Engineer: The target is a type II toxin-antitoxin system RelE/ParE family toxin from Flavobacteriales, possibly a single domain of it.

Target sequence: MYNYDLSEQAKIDLLRIYEYGIGQFGLDQADKYFDMMHDCFNKIAKNPYLFPLASNIKSNYYKCVCGIDTIYYKVVTNGVIITTIVGRQDFEIQNLVH

Starting antibody Fv: VH: QVQLVQSGAEVKKPGASVKVSCKGSGYNFTSSSMHWVRQAPGQRLEWIGEIFPKLDLTKYNQKFKGRVTLTVDISASTAYMELSSLRSEDTAVYYCARRDLKLYGLGALDIWGQGTLVTVSS VL: DVVMTQSPLSLPVTPGEPASISCRSSQSLLDSDGNTYLNWYLQKPGQSPQLLIYGASNRASGVPDRFSGSGSGTDFTLKISRVEAEDVGVYYCMQTLQYPPTFGQGTKVEIK

Structure prediction before any mutation:
Amino acid sequence: MYNYDLSEQAKIDLLRIYEYGIGQFGLDQADKYFDMMHDCFNKIAKNPYLFPLASNIKSNYYKCVCGIDTIYYKVVTNGVIITTIVGRQDFEIQNLVH
Amino acid sequence: QVQLVQSGAEVKKPGASVKVSCKGSGYNFTSSSMHWVRQAPGQRLEWIGEIFPKLDLTKYNQKFKGRVTLTVDISASTAYMELSSLRSEDTAVYYCARRDLKLYGLGALDIWGQGTLVTVSS
Amino acid sequence: DVVMTQSPLSLPVTPGEPASISCRSSQSLLDSDGNTYLNWYLQKPGQSPQLLIYGASNRASGVPDRFSGSGSGTDFTLKISRVEAEDVGVYYCMQTLQYPPTFGQGTKVEIK
């Protein structure tokens, strides 16, 4: 069974998504979305080759759509590394710290 | 009601390490970030670093990089700061402080622990 | 690092009179999001710091309305309209726009 690790960039992305969710939808909804993202990470780790290649990057990079975001990851020995999470950018919303 | 309670004062020799704990209560520990700030005698407050417990995401003041490690135990609602290779100039009161992601934006630290005196002497 | 400079460093006051504390930053604290990343704290004798003002001008919950903050860019002021005996302690400004967050030297307010 594969495990997953979050890169430092992926953690930063997930914090940004969480803070945005708190501001827009409240803590309960932000927690639900955060848990859904971790469920997606577990699905990726369980079947890393089930999802499409991110072929515009490198041969061992893949992508998985989760909610309104896209999770990018690479397959490594004994697991996956979640490298970035890319989603809707809403530059008119100014409720998060740097 | 919202409280941060820190571990007790420590006396250490140069070259040792210290680990200070900070237990949060009365709030959702994982919806806030935890910051560490110190105050040496007669000196200004100095930011050490921060951790977001939900992701174990850390940021350090480069002055302390390599000597400081921030960790959390979410099940115990407790944050830890470990400072290694202690010097006499590390003698200070060490504070944990919360940034509530919802209530106070702009990096404000709204709840502080009582402080932990760490004394480094021969 | 962004340098924060407070003046005065010592401020003897008479209860009932106003007090004013200045804080200057070496860089603008106004971000492109329209917010100003400047906060004020009070450390009463023997206590931990407590938040007074965030975003240059917003009072934190439970802070009396005799405290007010103003300024933008690089120049900021904390005012106490009528000093009370419980207001003694050291006041700090803090910038949170750039890593690392940095504090001013502190202004010690004490009764004459």

How does this design sit?

Analyst: Every structure and binding effect here is computed, not measured. Numbering runs sequentially along each chain.

The heavy chain lies against a helical surface. In CDR-H2, heavy-chain F52, K54, L55 and L57 cover a largely hydrophobic patch formed by target K11, I12, L14, L15, Y18 and F34. In CDR-H3, heavy-chain L101 and K102 meet target I22, while heavy-chain S31 in CDR-H1 touches target L27. Salt bridges join heavy-chain K54 to target D31 and heavy-chain R99 to target E19.

Engineer: Does heavy-chain K54W make this a weaker binder?

Analyst: Yes, it is predicted to be weaker. Lysine lies along target Y18 and F34 and pairs its charged tip with target D31. Tryptophan is bulkier and cannot form that salt bridge, which may be why this design has no reliable placement.

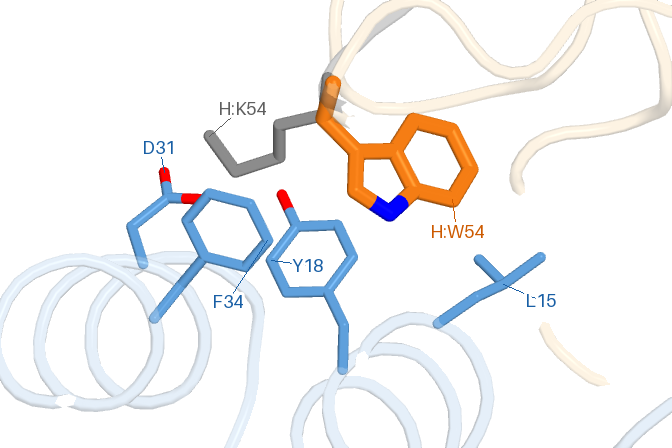
Heavy-chain K54W overlaid on the parent pose near target L15, Y18, D31 and F34, with the old side chain gray, the new one orange and target residues blue. Here and below, any dashes link polar atoms that lie close in one sampled model; only those that persist from model to model count as bonds in the text.

Engineer: Estimate whether heavy-chain N28L improves, impairs or maintains binding.

Analyst: It likely impairs binding. This CDR-H1 asparagine only grazes target L27 and D31, yet with leucine the binding position becomes uncertain. A nonpolar group may suit the nearby aspartate poorly, though such faint contacts explain little.

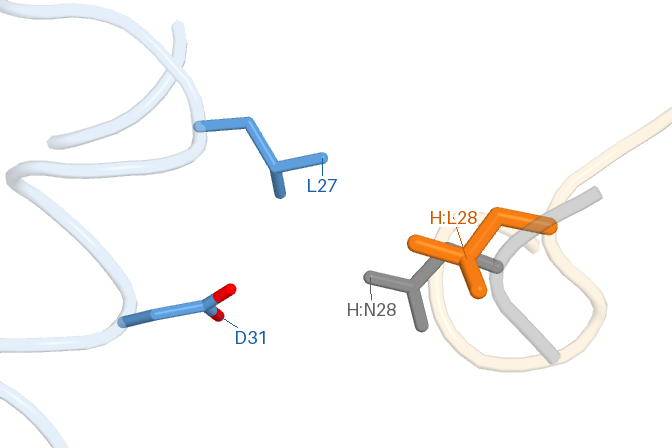
Heavy-chain N28L beside target L27 and D31.

Engineer: Are heavy-chain S31G and R99N together favourable or unfavourable?

Analyst: Unfavourable, by prediction, and no clear pose emerges. Glycine removes the side chain resting on target L27, while the short, neutral asparagine cannot replace arginine's salt bridge to target E19. Either loss could be responsible.

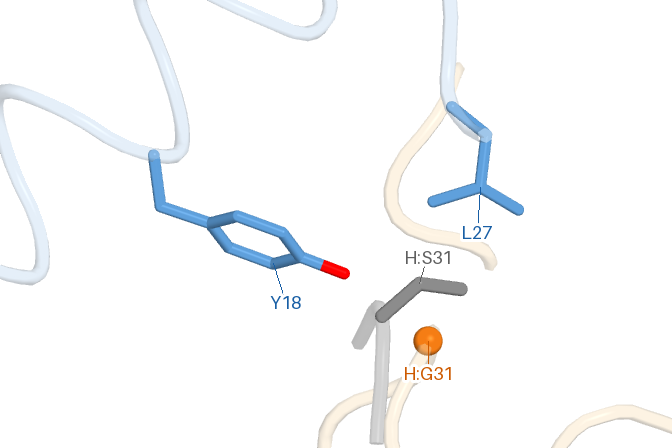
Heavy-chain S31G beside target Y18 and L27.

Engineer: Do heavy-chain F52L and L101M favour binding or disfavour it?

Analyst: They disfavour it in the model. Heavy-chain F52 rests against target L15 and Y18, and heavy-chain L101 against target Y18, E19 and I22. Both replacements remain hydrophobic, yet the design finds no dependable fit, suggesting that shape matters at one or both positions.

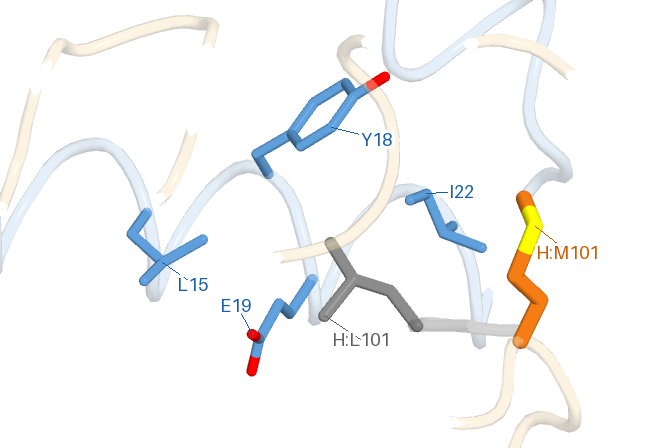
Heavy-chain L101M overlaid on the parent pose near target L15, Y18, E19 and I22.

Engineer: Might heavy-chain K54W with L55M make a weaker binder?

Analyst: Yes, a weaker one is expected. Heavy-chain L55 nestles among target K11, L14, L15 and F34, with a backbone hydrogen bond to that lysine. The new contacts are too uncertain to describe. Methionine does not rescue the tryptophan edit, though its own effect is unknown.

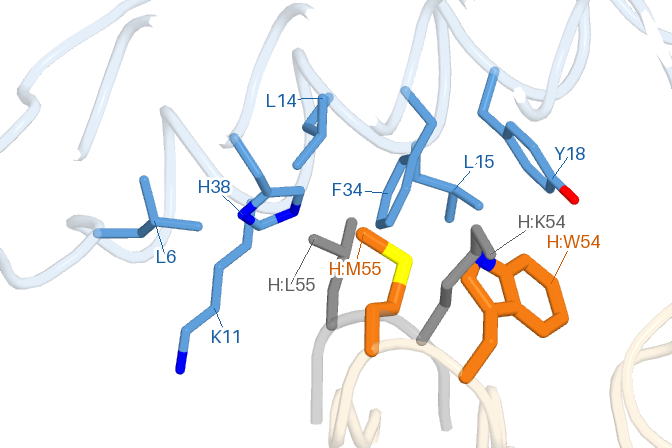
Heavy-chain L55M and K54W among target K11, L14, L15, Y18 and F34.

Engineer: What is your estimate for heavy-chain L57H?

Analyst: It likely impairs binding, so the starting design remains the parent sequence. Leucine covers target K11, I12 and L15. The more polar histidine ring probably matches that aliphatic surface poorly, and the design cannot be placed with confidence.

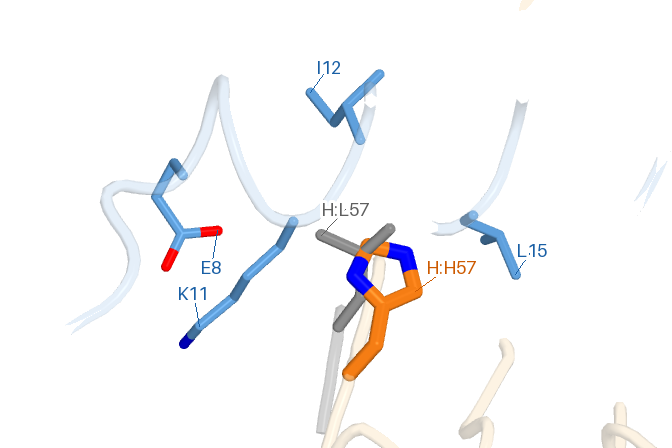
Heavy-chain L57H near target E8, K11, I12 and L15.

Engineer: State whether heavy-chain L55V is favourable or unfavourable.

Analyst: Strongly favourable in the prediction, and this becomes the parent sequence. Valine still touches target K11, L14 and F34, but gives up target L15 and the backbone hydrogen bond. Heavy-chain F52 also loses target Y18. Those losses do not explain the gain; perhaps the compact side chain simply seats more easily.

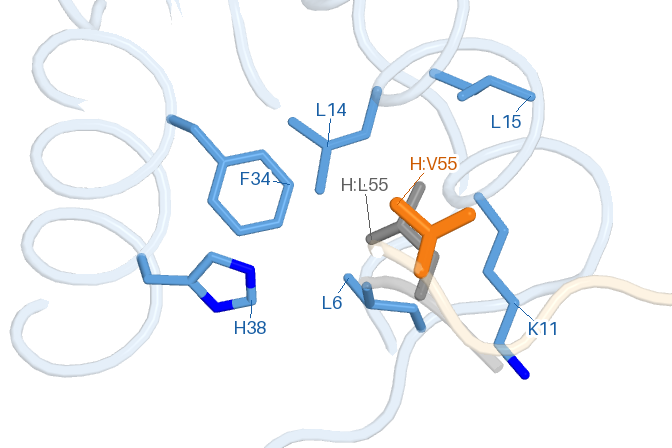
Heavy-chain L55V among target K11, L14, L15 and F34.

Engineer: Does heavy-chain K54L favour binding or disfavour it?

Analyst: It heavily disfavours predicted binding, leaving no trustworthy pose. Leucine could offer nonpolar surface to target Y18 and F34, but has no charge for target D31. Since tryptophan also fares poorly, lysine's combination of a slender stem and a positive tip seems important.

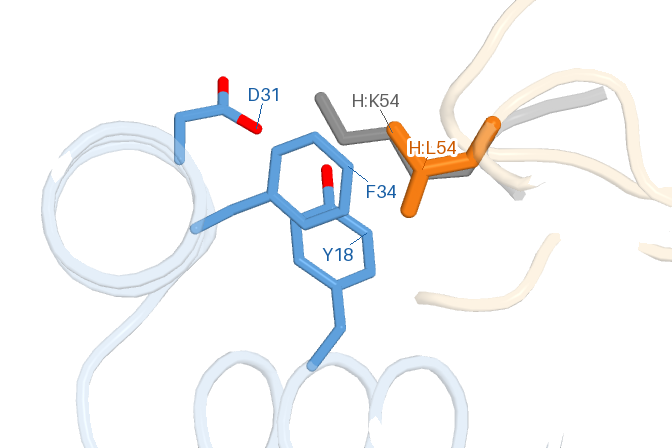
Heavy-chain K54L beside target Y18, D31 and F34.

Engineer: Can you tell me if heavy-chain D56Y weakens binding?

Analyst: Not weaker, just about equivalent as modelled, so the parent sequence stays. This CDR-H2 aspartate has a backbone hydrogen bond to target K11, whereas tyrosine only brushes that residue. The bond appears dispensable, and the ring finds little to cover.

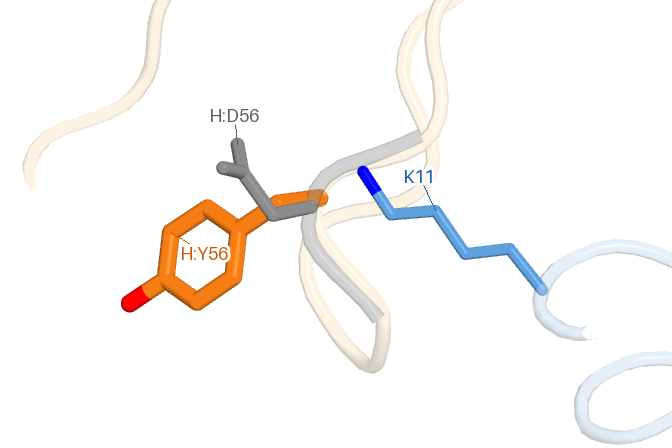
Heavy-chain D56Y beside target K11.

Engineer: Would heavy-chain S31A with light-chain Q98E improve, impair or maintain binding?

Analyst: The pair likely improves it, and both edits enter the parent sequence. Alanine touches target L27 as serine does, and its methyl group may suit leucine better than a hydroxyl. Light-chain position 98, in CDR-L3, has no consistent target contact before or after. Neither edit can be credited alone.

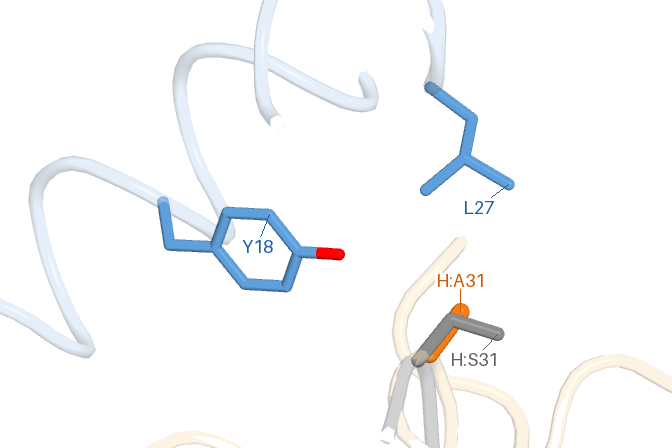
Heavy-chain S31A beside target Y18 and L27.

Engineer: Is heavy-chain T30L favourable or unfavourable?

Analyst: Neither; it looks neutral in the prediction and is not carried forward. Threonine and leucine both just skim target Y18, so this CDR-H1 position seems too peripheral for extra hydrophobic surface to help.

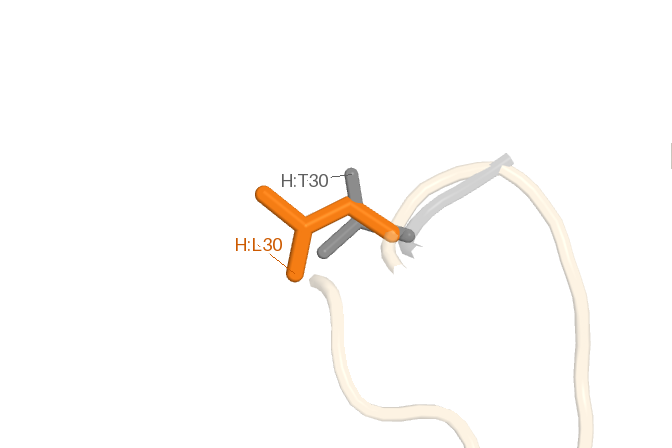
Heavy-chain T30L, with no target residue close enough to be drawn.

Engineer: Do heavy-chain N28R and S33I favour binding or disfavour it?

Analyst: They are predicted to favour it, and both join the parent sequence. The asparagine by now rests on target L27; arginine keeps that contact and adds salt bridges to target D28 and D31. Also in CDR-H1, isoleucine reaches target L15, where serine has no lasting contact. Both make chemical sense, one matching an acidic patch and the other extending hydrophobic cover, but their shares cannot be separated.

Nearby, heavy-chain F52 regains target Y18 and heavy-chain L101 gains target L15. The backbone hydrogen bond to target K11 shifts from heavy-chain D56 to V55.

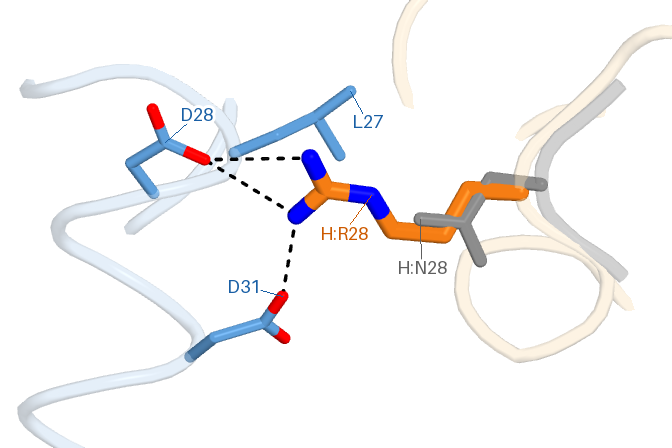
Heavy-chain N28R beside target L27, D28 and D31.

Engineer: I wonder whether heavy-chain I33W makes a weaker binder.

Analyst: Yes, far weaker by prediction. Tryptophan still meets target L15, but heavy-chain R99 loses its salt bridge to target E19 and heavy-chain L101 loses target I22. Heavy-chain V55 gains target L14, while the backbone bond to target K11 returns to heavy-chain D56. The large ring probably crowds CDR-H3 away from its partners.

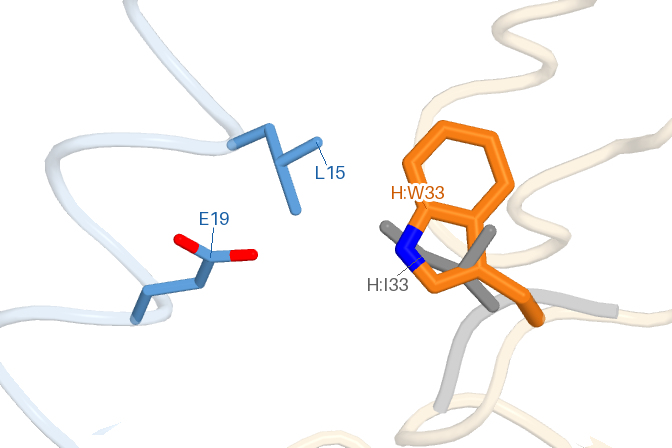
Heavy-chain I33W near target L15 and E19.

Engineer: Estimate the effect of heavy-chain F52L alone.

Analyst: It likely impairs binding severely. Phenylalanine spans target L15 and Y18, and with leucine no convincing pose remains. The broad aromatic face apparently fills this space in a way that a smaller, branched side chain cannot.

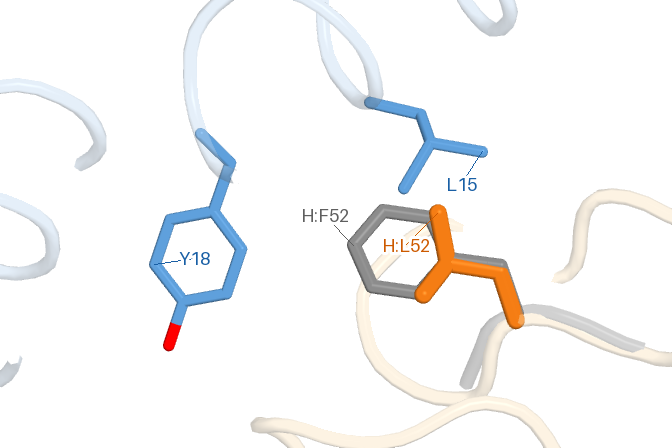
Heavy-chain F52L overlaid on the parent pose beside target L15 and Y18.

Engineer: State whether heavy-chain V55T with L57D is favourable or unfavourable.

Analyst: Very unfavourable as computed, with the placement unresolved. Valine contacts target K11 and F34, and leucine covers target K11, I12 and L15. Threonine keeps valine's shape but adds a hydroxyl, while aspartate brings a charge. Stripping water from such groups against a greasy surface is probably costly, though either edit could dominate.

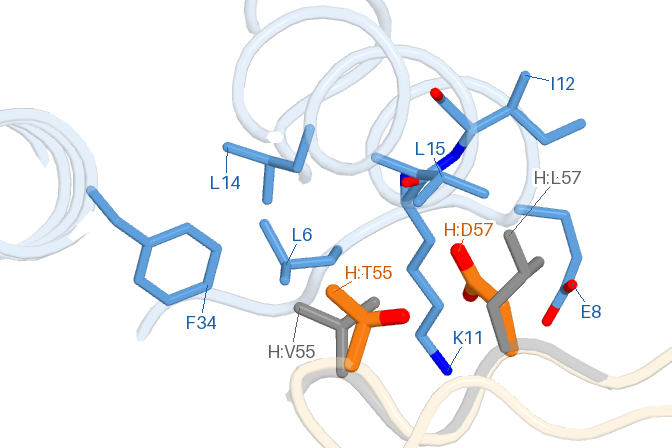
Heavy-chain V55T and L57D overlaid on the parent pose near target K11, I12, L14, L15 and F34.

Engineer: Do heavy-chain V55L and R99Y favour binding or disfavour it?

Analyst: They greatly disfavour modelled binding, and the antibody sits differently. Leucine leaves target K11 and lies against target L6, L14, F34, H38 and F41. Tyrosine hydrogen-bonds to target E8, replacing arginine's salt bridge to target E19. That bridge may help hold the parent pose, but this design also reverses the beneficial valine edit.

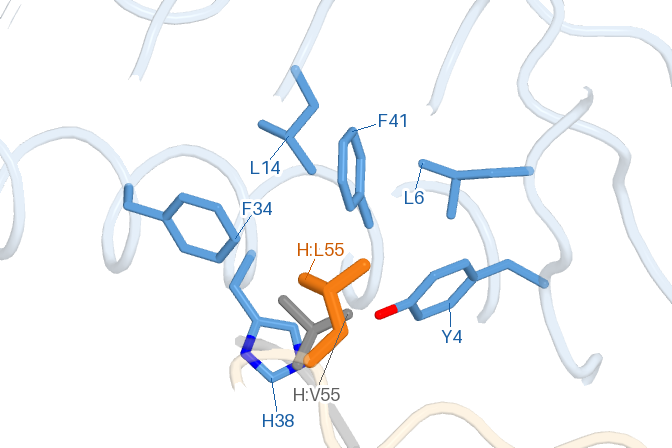
Heavy-chain V55L, with the parent binder overlaid on the new pose, near target L6, L14, F34, H38 and F41.

Engineer: Is the binder weaker with heavy-chain V55I and L106G?

Analyst: Yes, weaker in the prediction. Isoleucine keeps target K11 and F34 and adds target L14, but lacks valine's backbone hydrogen bond. Heavy-chain position 106, in CDR-H3, has no regular target contact either way. Isoleucine's extra bulk may fit less well, or glycine may loosen the loop.

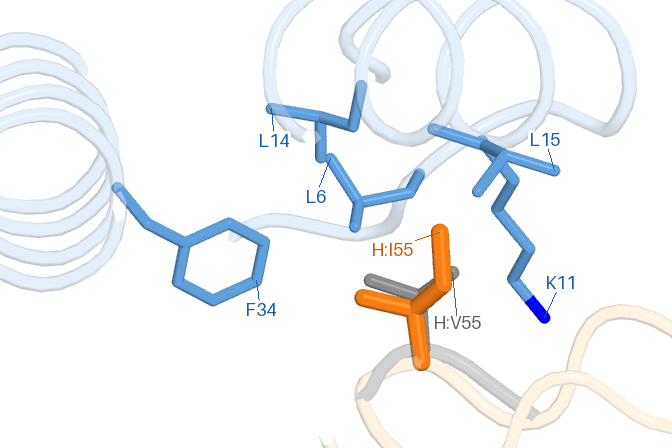
Heavy-chain V55I among target K11, L14, L15 and F34.

Engineer: Estimate whether heavy-chain V55L with L101F improves, impairs or maintains binding.

Analyst: It likely impairs binding, so the parent sequence stands. Leucine at heavy-chain 55 touches target K11, L14 and F34 without the backbone bond. Phenylalanine meets the same target residues as heavy-chain L101: L15, Y18, E19 and I22. Losing valine could account for the decline, so the ring's own effect stays unclear.

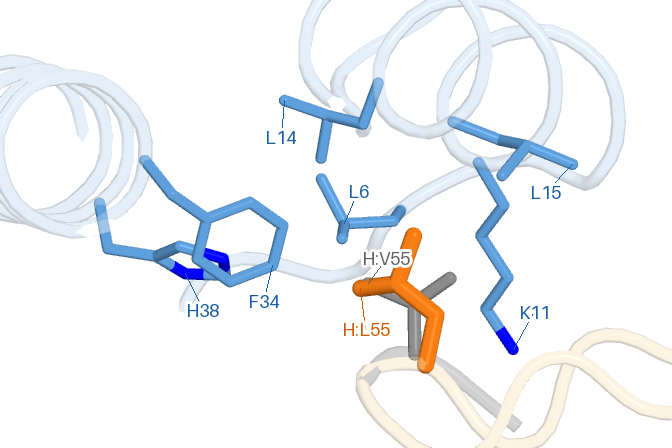
Heavy-chain V55L among target K11, L14, L15 and F34.

Engineer: Which design is best overall?

Analyst: The one carrying heavy-chain N28R, S31A, S33I and L55V with light-chain Q98E. It is predicted to bind far better than the starting design, with a confidently modelled interface.

Its sequence is: VH: QVQLVQSGAEVKKPGASVKVSCKGSGYRFTASIMHWVRQAPGQRLEWIGEIFPKVDLTKYNQKFKGRVTLTVDISASTAYMELSSLRSEDTAVYYCARRDLKLYGLGALDIWGQGTLVTVSS VL: DVVMTQSPLSLPVTPGEPASISCRSSQSLLDSDGNTYLNWYLQKPGQSPQLLIYGASNRASGVPDRFSGSGSGTDFTLKISRVEAEDVGVYYCMQTLEYPPTFGQGTKVEIK

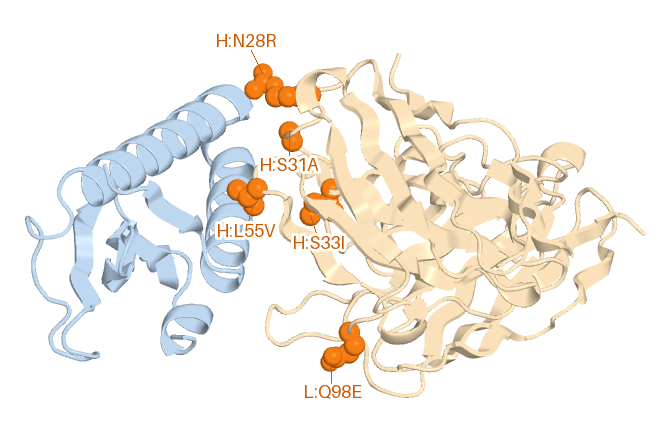
The whole final complex, with the target pale blue, the binder pale orange and the side chains that differ from the start as orange spheres.

Engineer: What does this target want from a binder?

Analyst: The predictions favour closely fitted hydrophobic side chains bordered by positive charges. At the centre, they favour aromatic heavy-chain F52 over target L15 and Y18, compact heavy-chain V55 against target K11 and F34, and aliphatic heavy-chain L57 along target I12 and L15. Heavy-chain I33 adds cover on target L15, and heavy-chain L101 and K102 extend the interface to target I22.

Around that centre, they favour long, basic side chains: heavy-chain K54 for target D31, heavy-chain R99 for target E19, and heavy-chain R28 for target D28 and D31. The case for the lysine is firmest, because the arginines change only alongside other edits.

The predictions argue against removing those charges, putting polar groups on the hydrophobic patch, or trading the ring at heavy-chain 52 for leucine. They also discourage excess bulk: isoleucine does much better than tryptophan at heavy-chain 33, and valine much better than leucine at heavy-chain 55.